Interviewer: The target is a GGDEF domain-containing protein from Nitrobacteraceae, possibly just one domain of it: MNDLHAWLSQQHHGLRTFRTFQQKLETLGRDDPAQRGLCRLLSGLVGSYIEAFDEAPLPVEIAEGAYHRLLTLVESIDLNADAHRRLADINRVAESRLWR

The starting design is a 94-residue minibinder: SPLEGLSPEERKRLRDKLLYDIDFYAENFAYTLIEIAKKKGASKEIIAEMKELKNEYMGRLEKAFDAGDVEAHLAIAREFLARFIELFKKAMGQ

Predicted complex (target, then binder):
């Protein structure tokens, strides 16, 4: 997850970034069973945003907001924390939306 | 200056962000004009033409971006804008 955050922090706020991030999540979840559940949750979160704005104009304010929310959310995840904190991170991802 | 002290890698990242910003706004422009054309009653056939033209050019922009060909990228973006506006005028009955 730290490598994904570092990559994400250097990207543009457009949907291409989110599609690429989703691909990276799928690869990480396949290669690391310990992160698989988190990767699927994040992939679903990103996927719902992509679907909401697919084939439609994407206002820059929404795109910048979604990028900032995703970056902040990924930064907040602590994979070295105990089970209580890891569960709290999972629940926070599950409650999140990238727009509105 | 904002460019002071930037490594070659940092300059490349900034250039790439600016090129991607061009692609971002170009695609938004296309979707906005498609929505306007739909609201004005453009035929399903010409709406499909607008979508196909957009998809063709977004693919060409992405290839130029991946190749690092800045001059081609900018030329493709200008060509897209011109051709898409003409197609939009046709969709609006002009």
């Amino acid at each position: 997850m730290n490598d994904l955050h570092a990559w994400l922090s250097q990207q543009h706020h457009g949907l291409r970034t989110f599609r690429t991030f989703q691909q990276k999540l799928e690869t990480l979840g396949r290669d690391d069973p310990a992160q698989r559940g988190l990767c699927r949750l994040l992939s679903g979160l990103v996927g719902s945003y992509i679907e909401a704005f697919d084939e439609a104009p994407l206002p820059v304010e929404i795109a910048e907001g979604a990028y900032h929310r995703l970056l902040t959310l990924v930064e907040s995840i602590d994979l070295n924390a105990d089970a209580h904190r890891r569960l709290a991170d999972i629940n926070r991802v599950a409650e999140s939306r990238l727009w509105r | 200056s904002p460019l002071e002290g930037l490594s070659p890698e940092e300059r490349k990242r900034l250039r790439d962000k600016l090129l991607y910003d061009i692609d971002f706004y170009a695609e938004n422009f296309a979707y906005t004009l498609i929505e306007i054309a739909k609201k004005k009653g453009a035929s399903k056939e010409i709406i499909a033409e607008m979508k196909e033209l957009k998809n063709e050019y977004m693919g060409r922009l992405e290839k130029a971006f991946d190749a690092g060909d800045v001059e081609a990228h900018l030329a493709i973006a200008r060509e897209f804008l011109a051709r898409f506006i003409e197609l939009f005028k046709k969709a609006m009955g002009q």

Where do they meet?

Designer: The binder's first helix lies across two stretches of the target, Gln10 to Thr17 and Glu55 to Ala63, each part loop and part helix. Binder Phe24 bridges them. Every structure and binding outcome here comes from computation rather than experiment.

Interviewer: Binder Asp21 rests against target His12 and hydrogen-bonds to it. Could Asp21Leu cost the binder some of its grip?

Designer: Yes, the predicted grip loosens, and the candidate has no reliable placement on the target. Leucine cannot make that hydrogen bond, which probably matters. Asp21 stays.

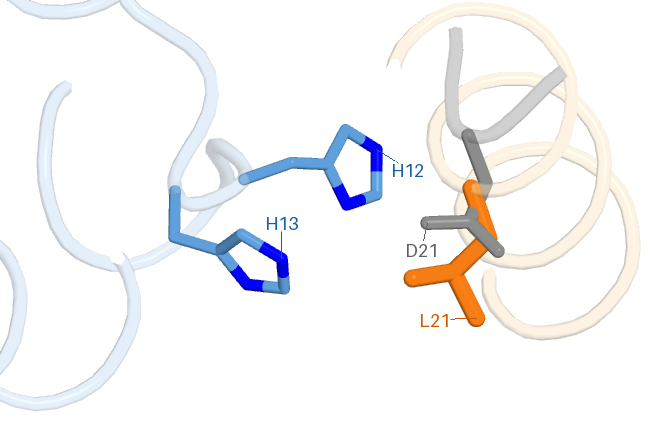
Asp21Leu beside target His12 and His13, with the old side chain gray, the new one orange and target residues blue. In every panel, a dashed line is a polar contact in that particular model; the description keeps to bonds found in a majority of the models.

Interviewer: Binder Tyr31 covers target Glu55, Ala56 and Pro57 and hydrogen-bonds to Glu55. After Tyr31Phe, does binding go down?

Designer: No, predicted binding stays about level. Phenylalanine covers the same residues without the hydrogen bond, so the hydroxyl seems dispensable. The starting design remains the running best.

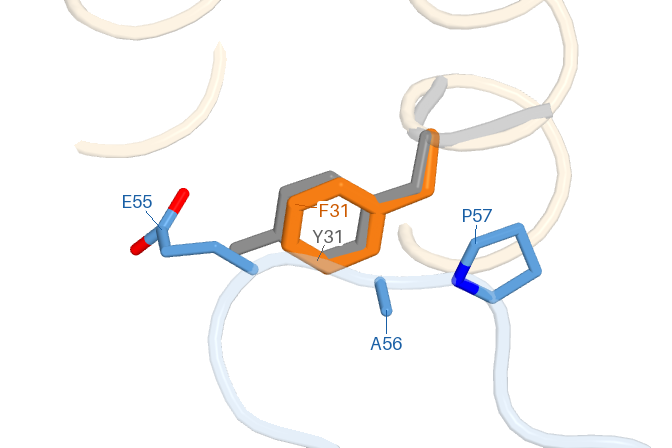
Tyr31Phe with target Glu55, Ala56 and Pro57.

Interviewer: Binder Glu27, on the first helix, has no lasting contact with the target. If we make Glu27His, do we lose affinity?

Designer: No, we are predicted to gain it. His27 hydrogen-bonds to the backbone of target Phe53 and Ala56 and leans on Asp54, while binder Lys51 gains a salt bridge to target Glu55. Histidine can donate hydrogen bonds and probably suits this acidic loop better than a negative charge does. This becomes the running best.

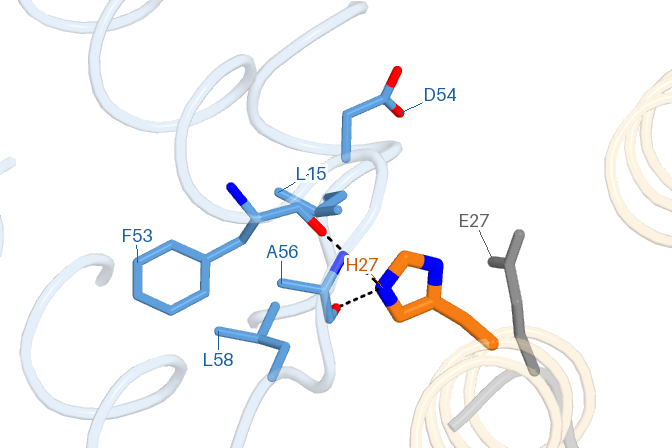
Glu27His with target Phe53, Asp54 and Ala56.

Interviewer: Binder Asp23, salt-bridged to target Arg16 at the start, now only grazes it. What is the predicted effect of Asp23Ala on binding?

Designer: Decline. Alanine makes no persistent contact. The aspartate may attract the arginine even without close contact, and it stays.

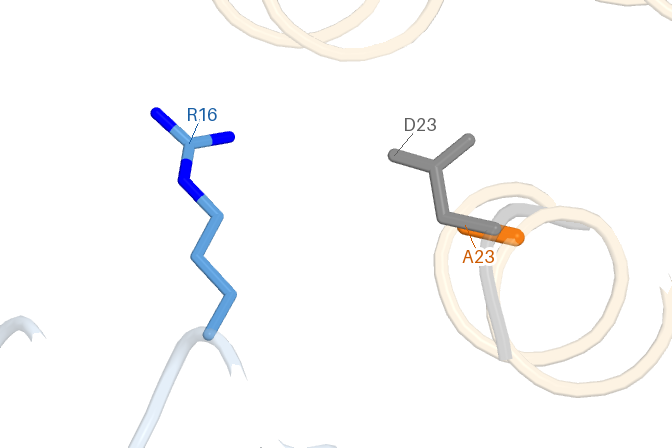
Asp23Ala with target Arg16.

Interviewer: On the binder's second helix, Phe65 lies against target Arg16. Predict which way Phe65Ile shifts affinity.

Designer: Upward, and the predicted rise is large. Ile65 only brushes Arg16, so the contacts don't explain the gain. It joins His27 in the running best.

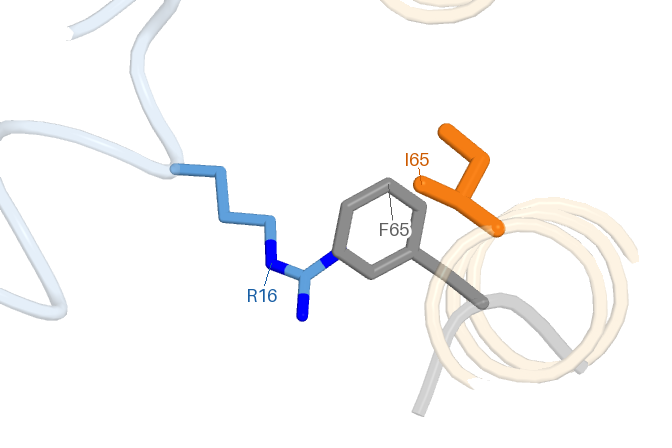
Phe65Ile with target Arg16.

Interviewer: Binder His27 bonds to the backbone of target Phe53 and Ala56 and touches Asp54. Could the reversal, His27Glu, cost some grip?

Designer: Yes, the modelled grip loosens. Glutamate holds no stable contact, though binder Phe24 picks up target Gly14. This supports the idea that the acidic loop favors a hydrogen-bond donor. His27 stays.

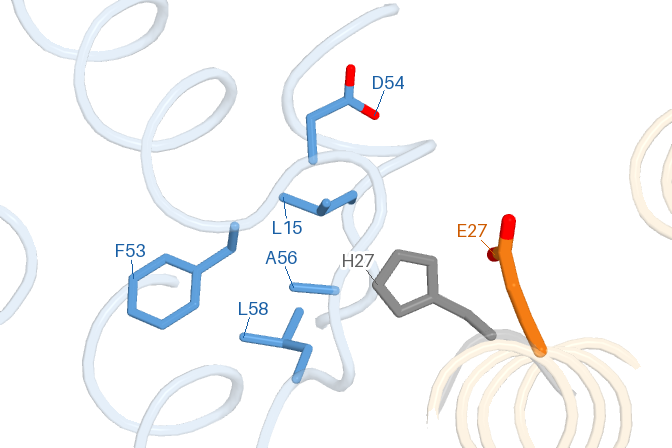
His27Glu with target Phe53, Asp54 and Ala56.

Interviewer: Further along the first helix, binder Glu35 sits against target Pro57. Does binding drop after Glu35Gln?

Designer: No, it is predicted to stay roughly level. Glutamine touches Pro57 too, suggesting that this contact needs no charge. The mutation is not carried forward.

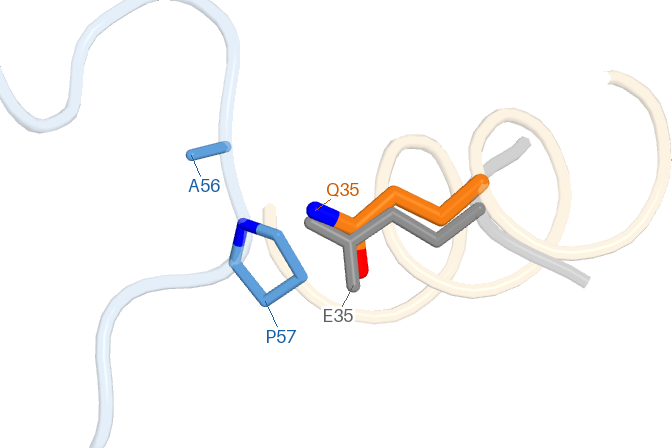
Glu35Gln with target Ala56 and Pro57.

Interviewer: Binder Asp21 still hydrogen-bonds to target His12. If we make Asp21Ser, do we lose affinity?

Designer: Yes, predicted affinity falls. Serine touches His12 without bonding to it, and binder Arg13 gains contact with target Gln10. Polarity alone seems insufficient at position 21, where aspartate's reach or charge may count. The running best is unchanged.

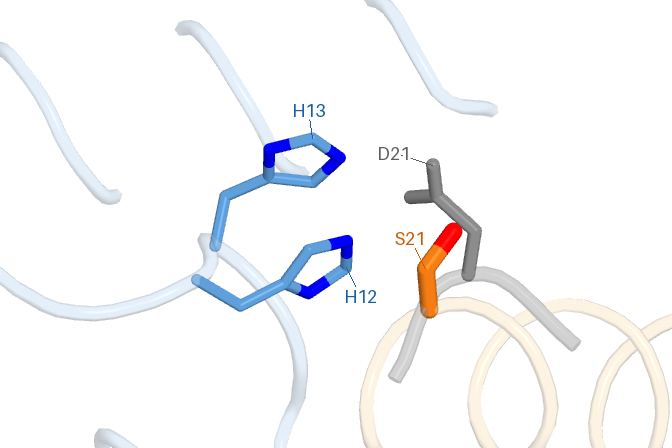
Asp21Ser with target His12 and His13.

Interviewer: Binder Asn28, on the first helix, nestles against target Leu58 and hydrogen-bonds to its backbone. Give me a verdict on binding after Asn28Phe.

Designer: Decline. The predicted loss is large, and no dependable bound arrangement emerges. Phenylalanine gives up the hydrogen bond and is probably too bulky so near the target's backbone. Asn28 stays.

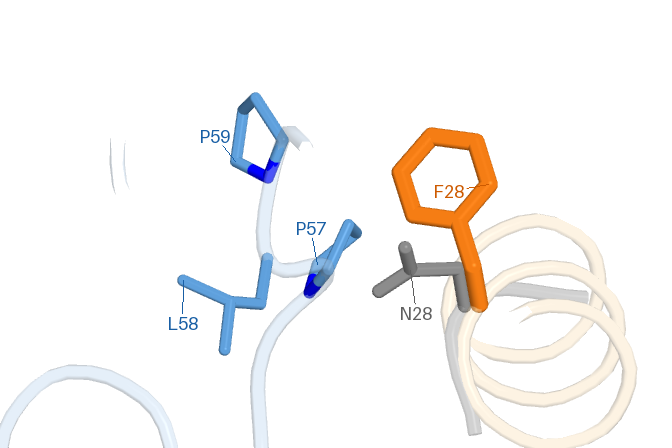
Asn28Phe laid onto the earlier design's pose, with target Pro57, Leu58 and Pro59.

Interviewer: This candidate combines Tyr31Val, Glu35Gln and Asn55Lys. Binder Tyr31 covers target Glu55, Ala56 and Pro57, and binder Glu35 meets that same proline. Asn55, on the binder's second helix, has no regular partner on the target. Which way does affinity shift?

Designer: Upward, by prediction, and all three mutations enter the running best. Val31 covers the same residues as tyrosine, Gln35 skims them, and Lys55 makes no lasting contact. A compact nonpolar side chain seems sufficient at position 31, but no single mutation can take the credit. Glu35Gln alone makes little difference.

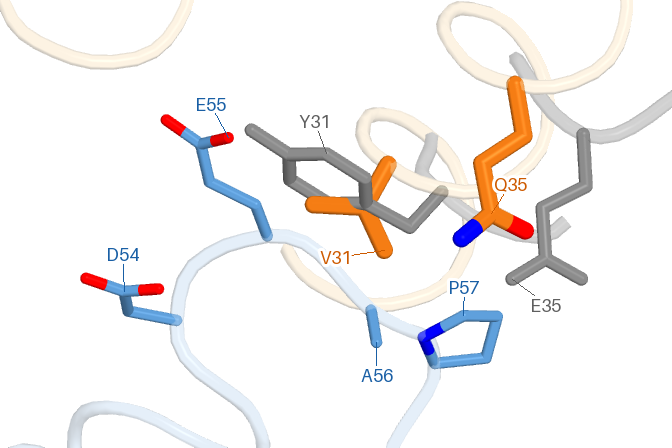
Tyr31Val and Glu35Gln with target Asp54, Glu55, Ala56 and Pro57.

Interviewer: Binder Met58, on the second helix, has no consistent contact with the target. Could Met58Glu weaken the grip?

Designer: Yes, the computed grip loosens, although Glu58 grazes target Arg19 and binder Ile65 settles against target Arg16. Those contacts don't account for the loss. Perhaps methionine supports the binder's own fold. Met58 stays.

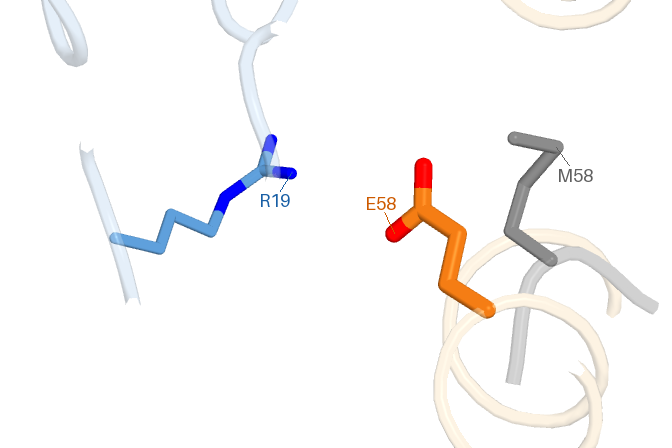
Met58Glu with target Arg19.

Interviewer: In this running best, binder Asp21 keeps its hydrogen bond to target His12. Does binding go down with Asp21Ser here?

Designer: Yes, predicted binding goes down. Serine hardly reaches His12. Binder Arg13 gains a hydrogen bond to target Gln10 and binder Tyr20 meets target Arg16, while binder Asn28 loses touch with target Pro57. The missing His12 bond is again the likely cause, and Asp21 is retained.

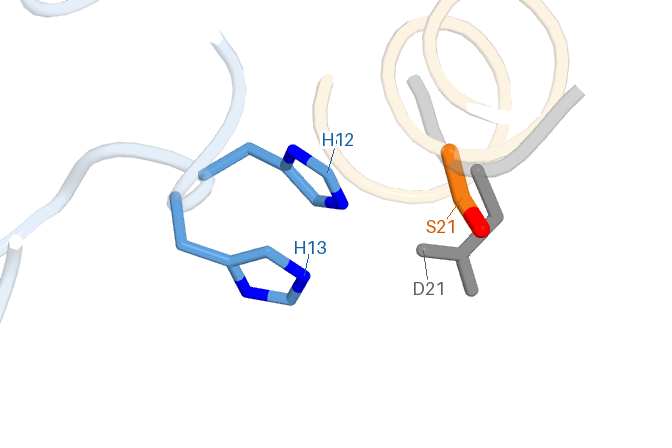
Asp21Ser with target His12 and His13.

Interviewer: Binder Arg13, on the first helix, bonds to target Gln10 in the starting design but has no firm contact in the running best. If we make Arg13Val, do we lose affinity?

Designer: No, predicted affinity is about the same. Valine makes no firm contact either. The Gln10 interaction comes and goes between candidates, so it probably contributes little. The running best keeps Arg13.

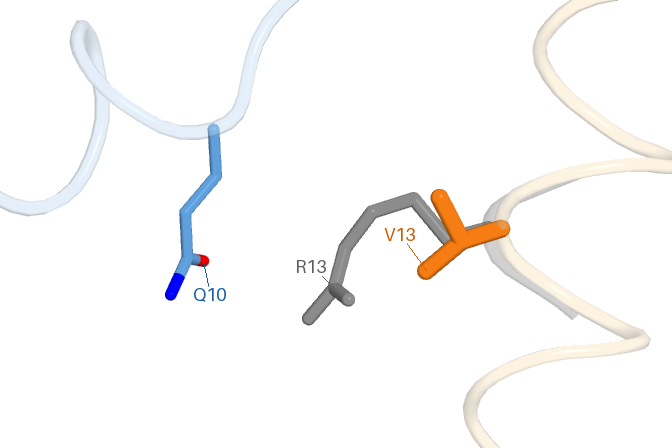
Arg13Val with target Gln10.

Interviewer: Binder Val31 rests on target Glu55, Ala56 and Pro57. Sum up the binding consequence of Val31Arg.

Designer: Decline. The predicted drop is steep, and the candidate cannot be placed with confidence. Despite the acidic residues nearby, a long, charged side chain seems to fit poorly where tyrosine, phenylalanine and valine are all accommodated. Val31 stays.

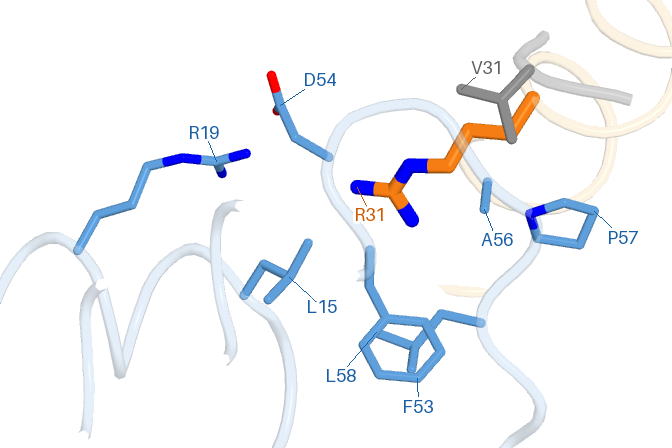
Val31Arg with target Phe53, Asp54, Ala56, Pro57 and Leu58.

Interviewer: Binder Tyr20, on the first helix, leans on target His12. Predict the direction of the affinity shift for Tyr20Gln.

Designer: Upward, as affinity is expected to rise. Gln20 keeps the His12 contact, while binder Arg13 and Gln35 settle against target Gln10 and Pro57, respectively. The slimmer side chain may let the whole helix seat better. This becomes the running best.

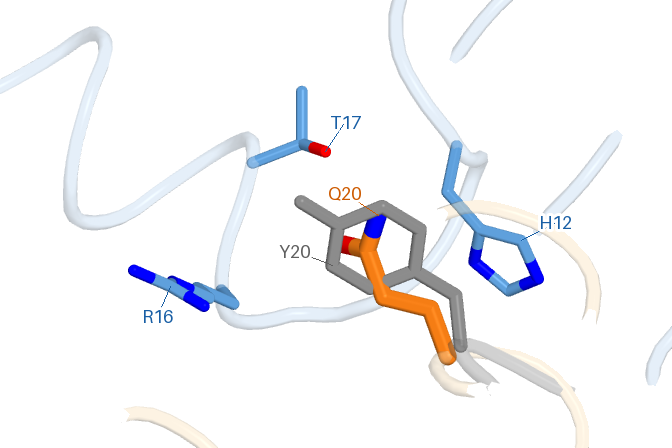
Tyr20Gln with target His12, Arg16 and Thr17.

Interviewer: This candidate combines Asp21Leu, His27Lys and Gln35Asp. Binder Asp21 bonds to target His12, binder His27 bonds to the backbone of target Phe53 and Ala56 and touches Asp54, and binder Gln35 meets target Pro57. Could these mutations cost some grip?

Designer: Yes, the predicted grip loosens greatly, leaving no trustworthy model of the complex. Hydrogen bonds to both target stretches are probably disrupted. Asp21Leu is unfavorable alone in the starting design, but each mutation's share here is unknown. None is kept.

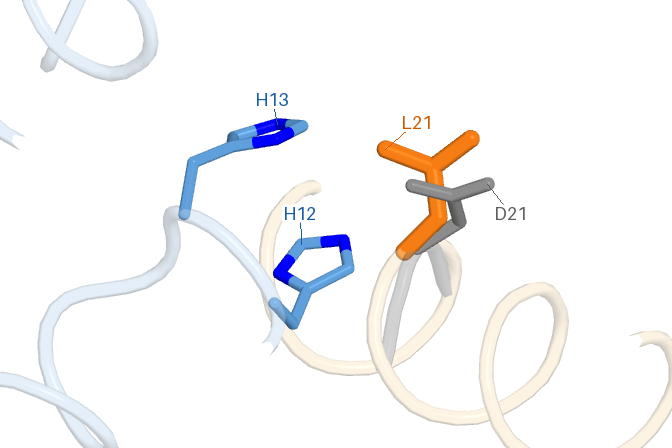
Asp21Leu from the combined candidate, laid onto the earlier design's pose, with target His12 and His13.

Interviewer: Which design comes out best overall?

Designer: The one carrying Tyr20Gln, Glu27His, Tyr31Val, Glu35Gln, Asn55Lys and Phe65Ile. It is predicted to bind far better than the start, and its interface is modelled with confidence.

Its sequence is: SPLEGLSPEERKRLRDKLLQDIDFYAHNFAVTLIQIAKKKGASKEIIAEMKELKKEYMGRLEKAIDAGDVEAHLAIAREFLARFIELFKKAMGQ

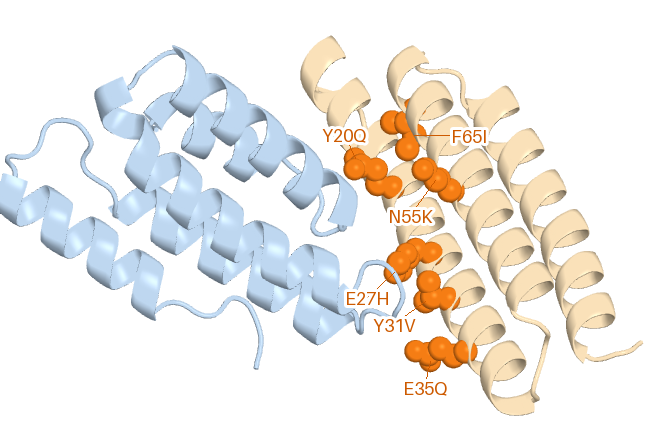
The whole final complex, with the target pale blue, the binder pale orange and side chains that differ from the start as orange spheres.

Interviewer: What does this target want from a binder?

Designer: The predictions favor a helix that hydrogen-bonds to both target stretches. That means aspartate at binder position 21 for target His12, histidine at 27 for the backbone of target Phe53 and Ala56, and asparagine at 28 for the backbone of target Leu58. Around these, they favor glutamine over tyrosine at 20 and isoleucine over phenylalanine at 65. Position 31 suits an uncharged side chain such as valine, while 35 accepts glutamate or glutamine.

In the final model, binder Phe24 spans target His12, His13, Leu58, Val60 and Ala63, and binder Lys51 and Asp66 form salt bridges with target Glu55 and Arg16, respectively, though no candidate tests those binder positions.

The predictions argue against leucine or serine at 21, glutamate at 27, a bulky ring at 28 and arginine at 31. They also favor keeping binder Asp23 and Met58, even though neither makes much contact with the target.